# Mutating a nanobody against a sugar fermentation stimulation protein

The target is a sugar fermentation stimulation protein C-terminal domain-containing protein from Bacteroidota.

Target sequence: MVDIFAENDSEKCFIEVKNVTMKDGRYARFPDAVTTRGKKHLKTLMEVKKLGMRAVMLYVVQRMDVEIFVPARDIDLEYSKTLVEAYNMGVEIIPVQASVSPESIIISHKMPYKLNI

Starting nanobody, numbered sequentially along the chain: QVQLQESGGGLVQAGGSLRLSCAAAGRTSSIIAVGWFRQAPGKEREFVGTMLFAGDITYYADSVKGRFIISRDNAKNTVYLQMNSLKPEDTAVYYCAALVFNIDDLGFYEYWGQGTQVTVSS

Structure prediction before any mutation:
């Protein structure tokens, strides 16, 4: 159900992961098609928040020629609205940029993001 | 914290096969990816392949595509590298590395194994 579970001494955190490959100029965009399953995963993260745990939506951007993550509102409006709802409930949105090098399994850094409101 | 230990290396004839294991211990539920790297004597370490745990999505270096396969057994916290059609050029110390998400600072951290020797004789 959830992709990853993390914890420290005081907190438990559920993490959903989405692979992001679509480029629109400087933007990385998700989804590239209507995704009922992606929307369902966001609702699960919101339920995790209601239970008092941390919840993270992790977007792994698998290209280096983009600068900012945005949801693809024009492709899946319902997913994008659900993402805003999740954000407002305290689901943590973390886009990261990934590539592979001889020194590192995945070179990653956090990306800025903009939600559509 | 995560600890990794490779095993399964050894001596094999060209054309043969080996399966390497990368066993993880510690806070293994926080691992988001495991990669394989190798270093031959006198050369720089090079990427072999990686698996992203969300969807078990794999990527391979061109030099090993079609010959090497990454898989995992989540119940055993172990990632495997199946190496087929081995060539003398595959001789190296093989390392696994894990990318781990840390909820304290929302950061990503790498943990490395100690390596296992693979020697492919002609």
């Amino acid at each position: 159900m959830v992709d990853i579970f993390a914890e420290n001494d005081s907190e438990k955190c559920f993490i959903e992961v989405k692979n992001v490959t679509m480029k629109d100029g400087r933007y990385a965009r998700f989804p590239d098609a209507v995704t009922t399953r992606g929307k369902k995963h966001l609702k699960t993260l919101m339920e995790v928040k209601k239970l008092g745990m941390r919840a993270v939506m992790l977007y792994v951007v698998q290209r280096m020629d983009v600068e900012i993550f945005v949801p693809a509102r024009d492709i899946d409006l319902e997913y994008s609205k659900t993402l805003v709802e999740a954000y407002n409930m305290g689901v943590e949105i973390i886009p990261v940029q990934a590539s592979v090098s001889p020194e590192s399994i995945i070179i990653s850094h956090k990306m800025p993001y903009k939600l559509n409101i | 914290q995560v600890q990794l230990q490779e095993s399964g290396g050894g001596l094999v004839q060209a054309g043969g096969s080996l399966r390497l294991s990368c066993a993880a211990a510690g806070r293994t539920s926080s691992i988001i990816a495991v990669g394989w790297f190798r270093q031959a004597p006198g050369k720089e370490r090079e990427f072999v392949g990686t698996m992203l745990f969300a969807g078990d999505i794999t990527y391979y270096a061109d030099s090993v595509k079609g010959r090497f396969i990454i898989s995992r057994d989540n119940a055993k916290n172990t990632v495997y590298l199946q190496m087929n059609s081995l060539k003398p050029e595959d001789t190296a110390v093989y390392y696994c590395a894990a990318l781990v998400f840390n909820i304290d600072d929302l950061g990503f951290y790498e943990y490395w194994g100690q390596g296992t020797q693979v020697t492919v004789s002609s």

Nothing here was measured; every structure and every effect on binding is a prediction.

## G35S and L106I

With G35S and L106I, the nanobody likely ranked below the starting design as a binder. G35, in CDR1, had only grazed the target's I105. L106, in CDR3, had rested on the target's I94 and made a backbone hydrogen bond to its K110. The variant could not be docked with confidence, and either mutation could have been responsible.

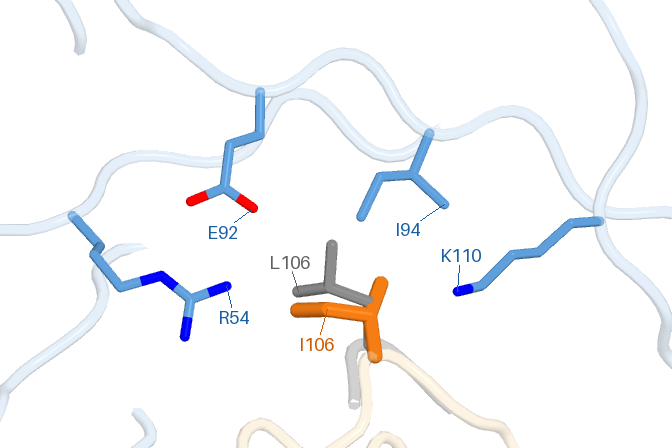
L106I near target residues R54, E92, I94 and K110, with the old side chain gray, the new one orange and the target's residues blue. The close-ups each come from a single predicted structure, whose polar contacts are dashed; the discussion ignores those that don't recur across predictions.

## L106N

L106N was predicted to bind more strongly than the starting design. Asparagine kept both of leucine's contacts and added hydrogen bonds to the target's R54 and E92. An amide can both donate and accept hydrogen bonds, which probably suited these oppositely charged neighbors. This variant became the running best.

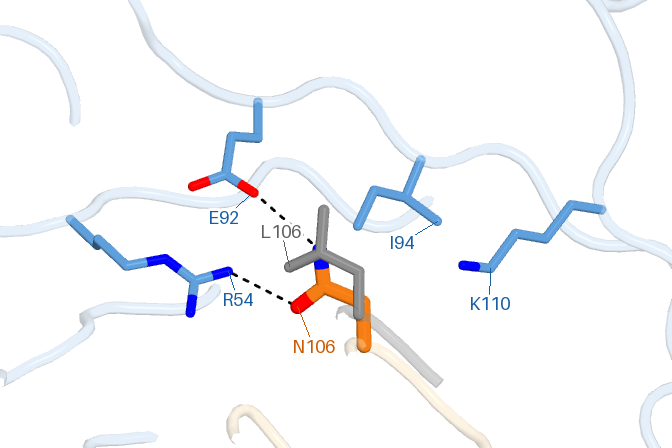
L106N with the target's R54, E92, I94 and K110.

## F108Y

F108Y sent the modelled affinity down sharply. F108, in CDR3, had lain against the target's L58 and V96, and with tyrosine no reliable pose emerged. The added hydroxyl may have found neither room nor a partner on that greasy surface.

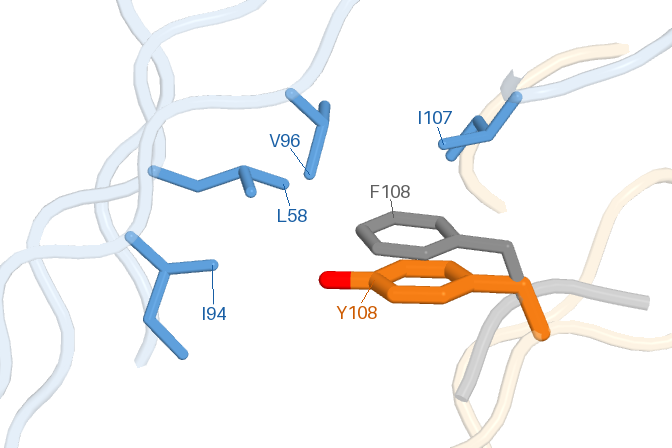
F108Y beside target residues L58, I94, V96 and I107.

## A54H

Given A54H, the model expected essentially unaltered binding. A54, in CDR2, touched the target's V17 and made a backbone hydrogen bond to its N19. Histidine kept both, leaned on N19 and added hydrogen bonds to the target's D3 and V17 backbone. The extra contacts brought no evident benefit, and alanine stayed.

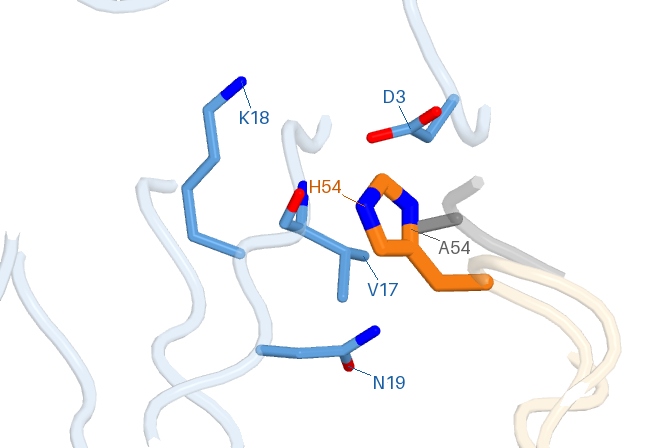
A54H among the target's D3, V17, K18 and N19.

## I57N

Predicted affinity following I57N turned out about the same. Both side chains at this CDR2 position merely brushed the target's N19, so there was apparently little to lose. Isoleucine was retained.

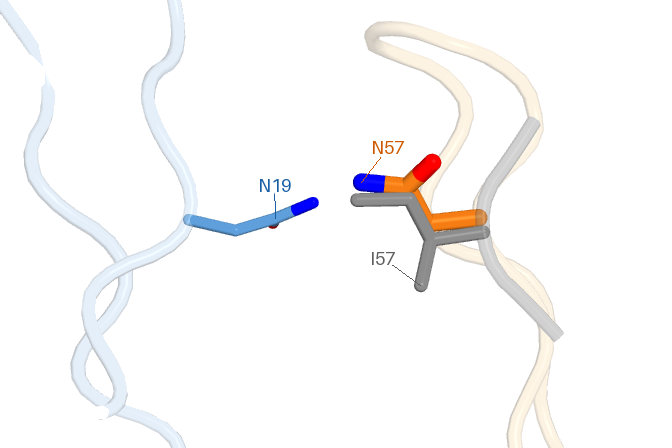
I57N next to the target's N19.

## L52F

For the L52F variant, the computed strength of binding grew. Leucine, in CDR2, had sat against the target's N19, whereas phenylalanine lay on its V60 and Q62. The nanobody's Y59 also settled against Q62, and its W112 against the target's S104. The broad ring probably filled this area better, and it joined the running best.

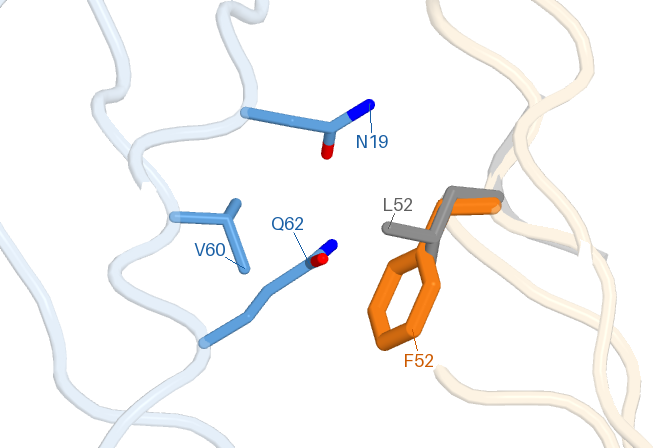
L52F with target residues N19, V60 and Q62.

## Y59Q and L99I

With Y59Q and L99I, the nanobody likely ranked above the running best. In CDR2, Q59 kept tyrosine's hydrogen bond to the target's Q62 but not its packing. In CDR3, I99 held on to the target's I105 but let go of I107.

Elsewhere, the nanobody's F47 gained a backbone hydrogen bond to the target's P102 and its I57 closed onto the target's N19, while N106 lost its bond to the target's E92. These trades did not clearly explain the gain or single out either mutation. Both were carried forward.

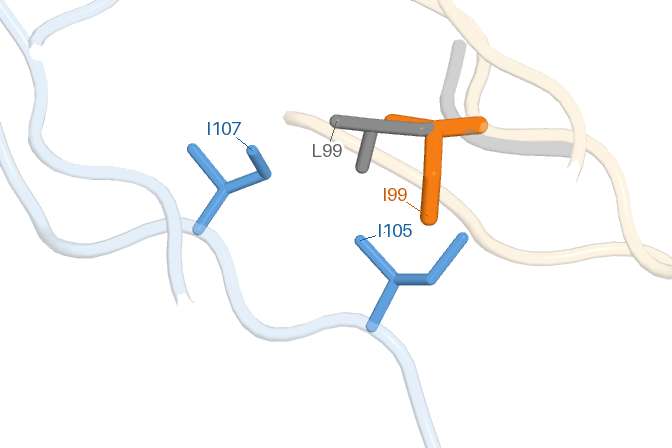
L99I beside the target's I105 and I107.

## F101I and N106R

The variant carrying F101I and N106R was predicted to bind far more weakly than the running best. F101, in CDR3, had covered the target's I15 and L58, while N106 had bonded to its R54 and rested on its I94. No dependable pose remained. Losing the ring, placing a positive charge near R54, or both could have been to blame.

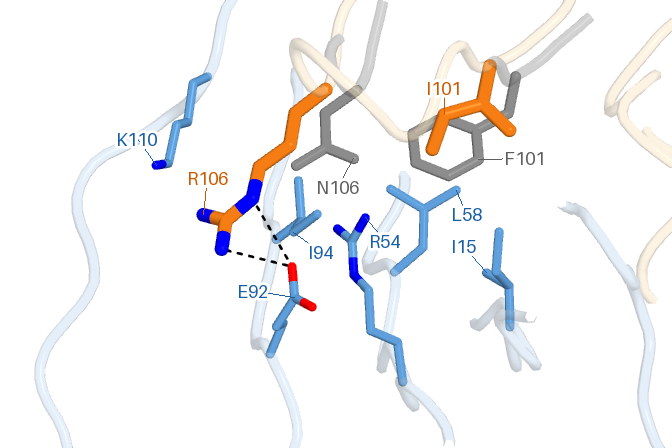
N106R and F101I with target residues I15, R54, L58, E92 and I94.

## F52L

Restoring leucine through F52L lowered the modelled affinity. Phenylalanine had spanned the target's V60, Q62 and A98; leucine reached only N19 and V60. The nanobody's F47 and A54 also lost their backbone hydrogen bonds, although N106 regained the target's E92. The ring's advantage thus held in the newer background, and F52 stayed.

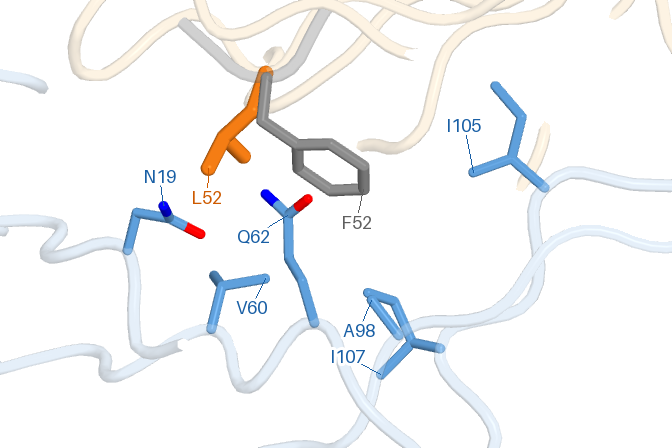
F52L near the target's N19, V60, Q62 and A98.

## S30W and I99P

Given S30W and I99P, the model expected greatly diminished binding. In CDR1, tryptophan settled on the target's A6, which serine had hardly reached, and P99 added the target's I107 to the existing I105 contact. However, the nanobody's R45 and Q59 lost hydrogen bonds, and its N106 left the target's I94. Proline may have distorted CDR3, but tryptophan's bulk could not be ruled out.

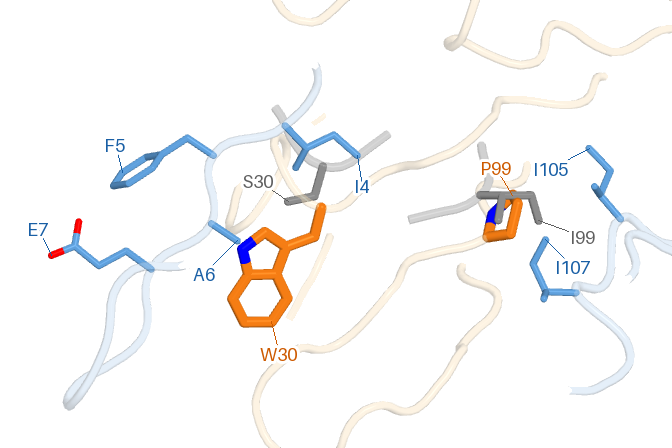
I99P and S30W with target residues I4, A6, I105 and I107.

## V34S and I103N

Predicted affinity following V34S and I103N turned out much lower. V34, in CDR1, had scarcely met the target's I105. I103, in CDR3, had nestled among the target's A6, E7, N8 and C13, with a backbone hydrogen bond to its R54. The variant gave no trustworthy pose. Losing that hydrophobic anchor was a plausible cause, though V34S might also have unsettled the nanobody's fold.

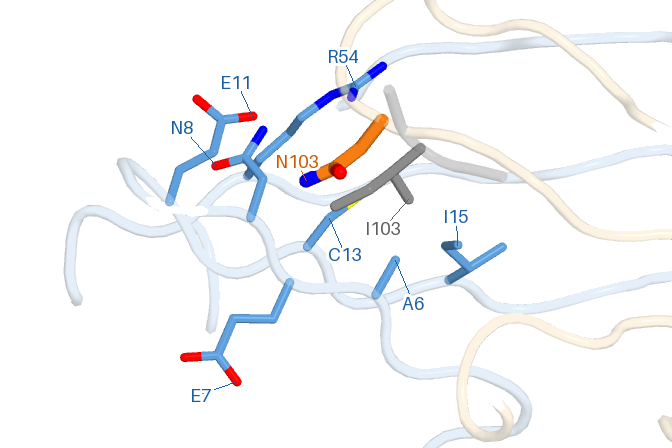
I103N among the target's A6, E7, N8, C13 and R54.

## A54G and F108I

For the variant with A54G and F108I, the computed strength of binding persisted. G54 lost alanine's contact with the target's V17 but kept the backbone bond to N19. I108 touched the target's V96 and K110, where phenylalanine had covered L58, V96 and I107.

The pose shifted: the nanobody's R27 gained a salt bridge to the target's E7, while its F37 withdrew from the target's P102 and E103. Gains and losses may have cancelled, and neither mutation was kept.

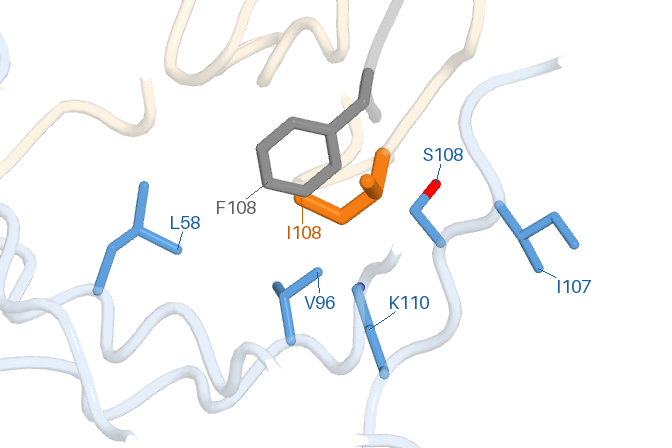
F108I with target residues L58, V96, I107 and K110.

## N106P

With N106P, the nanobody likely ranked far below the running best. Asparagine had bonded to the target's R54 and touched its I94, while the proline variant could not be placed reliably. Proline has no polar side chain or backbone NH and restricts a loop's shape, any of which could have mattered.

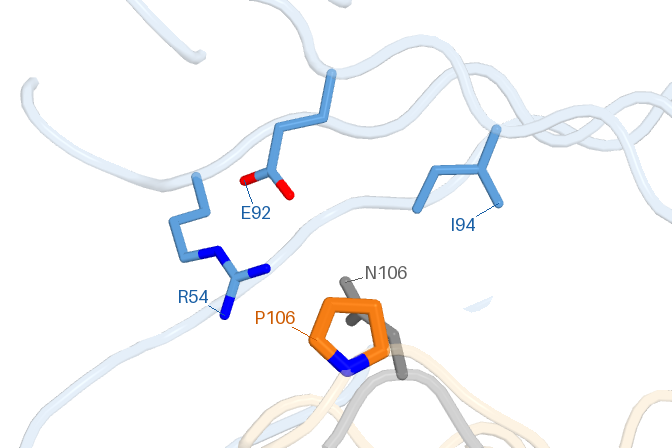
N106P near the target's R54, E92 and I94.

## D104L

D104L was predicted to bind much more weakly than the running best. Aspartate, in CDR3, had hydrogen-bonded to the target's N8, which leucine only skimmed. The neighboring I103 lost its contact with N8 too, suggesting that the bond had helped hold this part of the loop against the target.

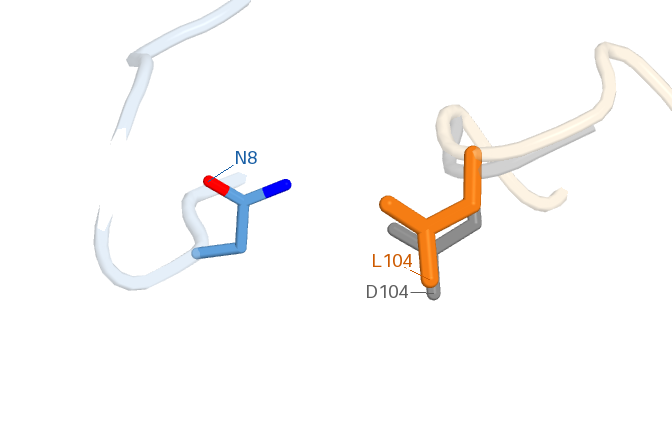
D104L beside the target's N8.

## F108Y

Applied to the newer running best, F108Y made the modelled affinity fall steeply. Phenylalanine by now lay across the target's L58, V96 and I107, and tyrosine once more left the pose uncertain. Since isoleucine had been tolerated alongside A54G, the position seemed to need a nonpolar side chain more than a ring.

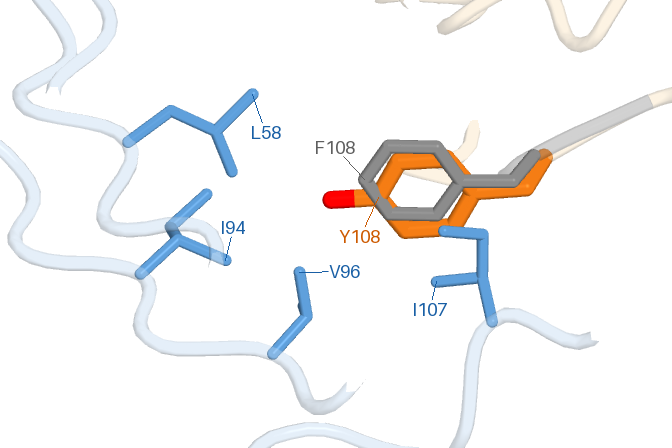
F108Y with the target's L58, I94, V96 and I107.

## N106D

Given N106D, the model expected roughly unaltered binding. Aspartate turned the hydrogen bond with the target's R54 into a salt bridge, but it left the target's I94 and put negative charge near its E92. Attraction and repulsion may have balanced, and asparagine remained.

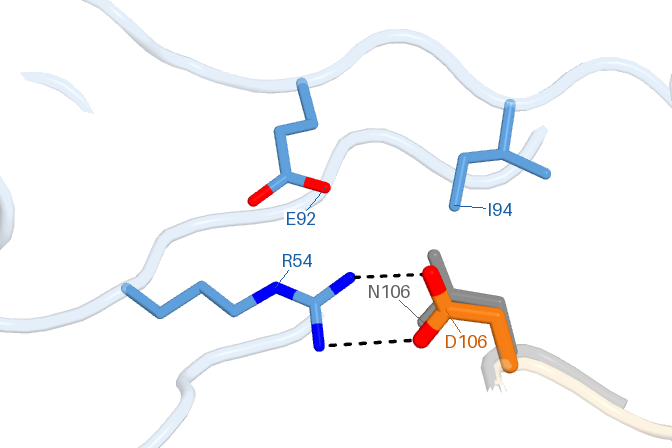
N106D with target residues R54, E92 and I94.

## F101W

Predicted affinity following F101W turned out lower. Tryptophan kept the target's I15 but exchanged L58 for A6, C13 and R54. The nanobody's S30, I32 and I103 picked up contacts as well, so the contacts alone did not explain the decline. The larger ring may simply have fitted less comfortably, and phenylalanine stayed.

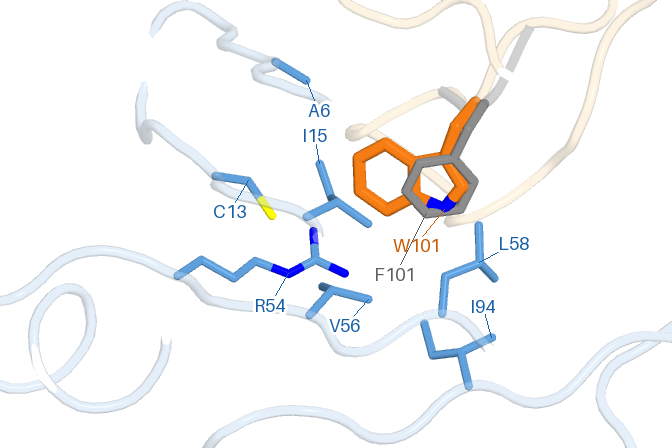
F101W among the target's A6, C13, I15, R54 and L58.

## I57Y and Q59R

For the variant with I57Y and Q59R, the computed strength of binding grew. Y57 extended isoleucine's contact with the target's N19 to T21 and Q62, and R59 preserved the hydrogen bond to Q62. The nanobody's F52 also reached the target's I107, though F47 lost its backbone bond to the target's P102. Wider coverage by CDR2 may have helped, but neither mutation was tested alone. Both entered the running best.

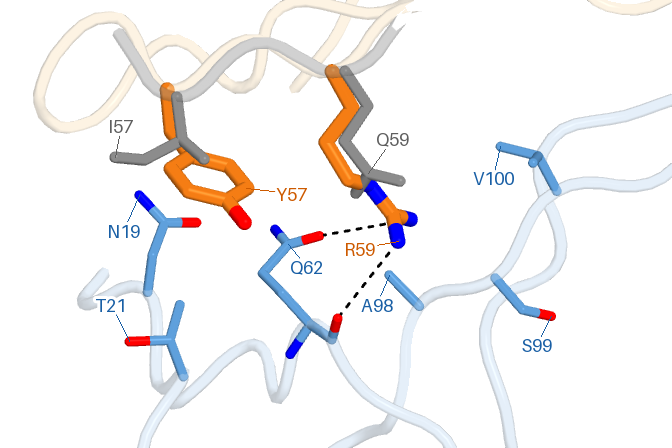
Q59R and I57Y with target residues N19, T21 and Q62.

## S30R

With S30R, the nanobody likely ranked alongside the running best. Serine had made only glancing contact with the target's I4 and A6, while arginine hydrogen-bonded to the backbone of its E7. That bond perhaps only repaid the cost of pinning down a flexible side chain, and serine was kept.

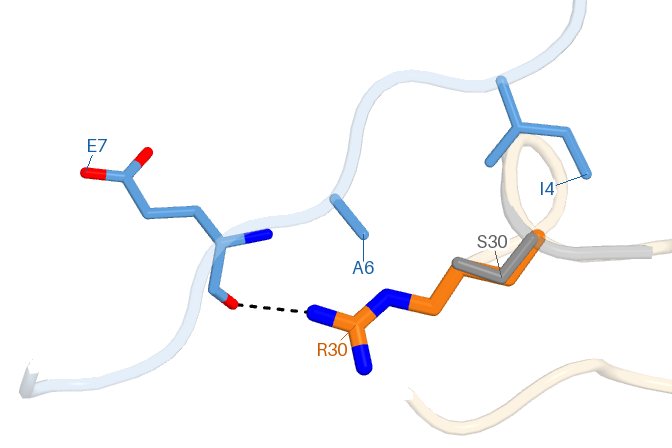
S30R near the target's I4, A6 and E7.

## The resulting nanobody

The best design overall carried L52F, I57Y, Y59R, L99I and L106N. It was predicted to bind far better than the starting nanobody, with a confidently modelled interface.

Final sequence: QVQLQESGGGLVQAGGSLRLSCAAAGRTSSIIAVGWFRQAPGKEREFVGTMFFAGDYTRYADSVKGRFIISRDNAKNTVYLQMNSLKPEDTAVYYCAAIVFNIDDNGFYEYWGQGTQVTVSS

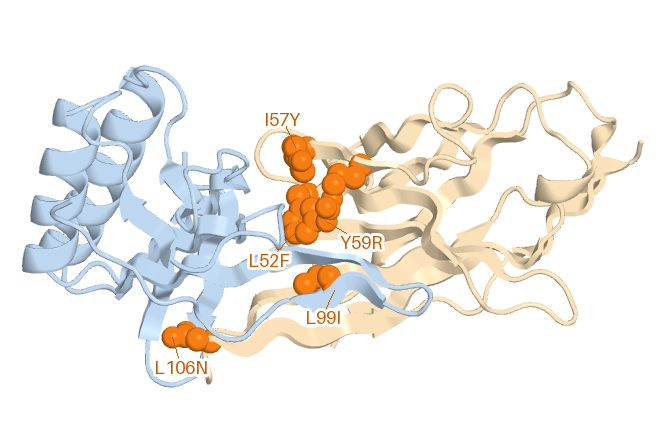
The final complex, with the target pale blue, the nanobody pale orange and the side chains that differ from the start as orange spheres.

## What this target wants

The predictions favored a CDR3 that laid nonpolar side chains on the target's strands: I99 on the target's I105, F101 on its I15, I103 by its A6 and C13, and F108 on its L58, V96 and I107. Among these they favored short polar residues, with D104 bonding to the target's N8 and N106 to its R54. Aspartate served about equally at position 106.

In CDR2, they favored phenylalanine at 52, over the target's V60, Q62, A98 and I107, and the pairing of Y57 and R59 around its Q62. Framework residues F37, F47 and W112 met the target between its V100 and I105, though they were never mutated. Extra hydrogen bonds from nanobody positions 30 and 54 brought no predicted gain.

The models argued most strongly against tyrosine at 108, proline at 106 and leucine at 104, and also against tryptophan at 101 and leucine at 52. G35S with L106I, F101I with N106R, S30W with I99P, and V34S with I103N were disfavored as pairs, leaving each mutation's share unresolved.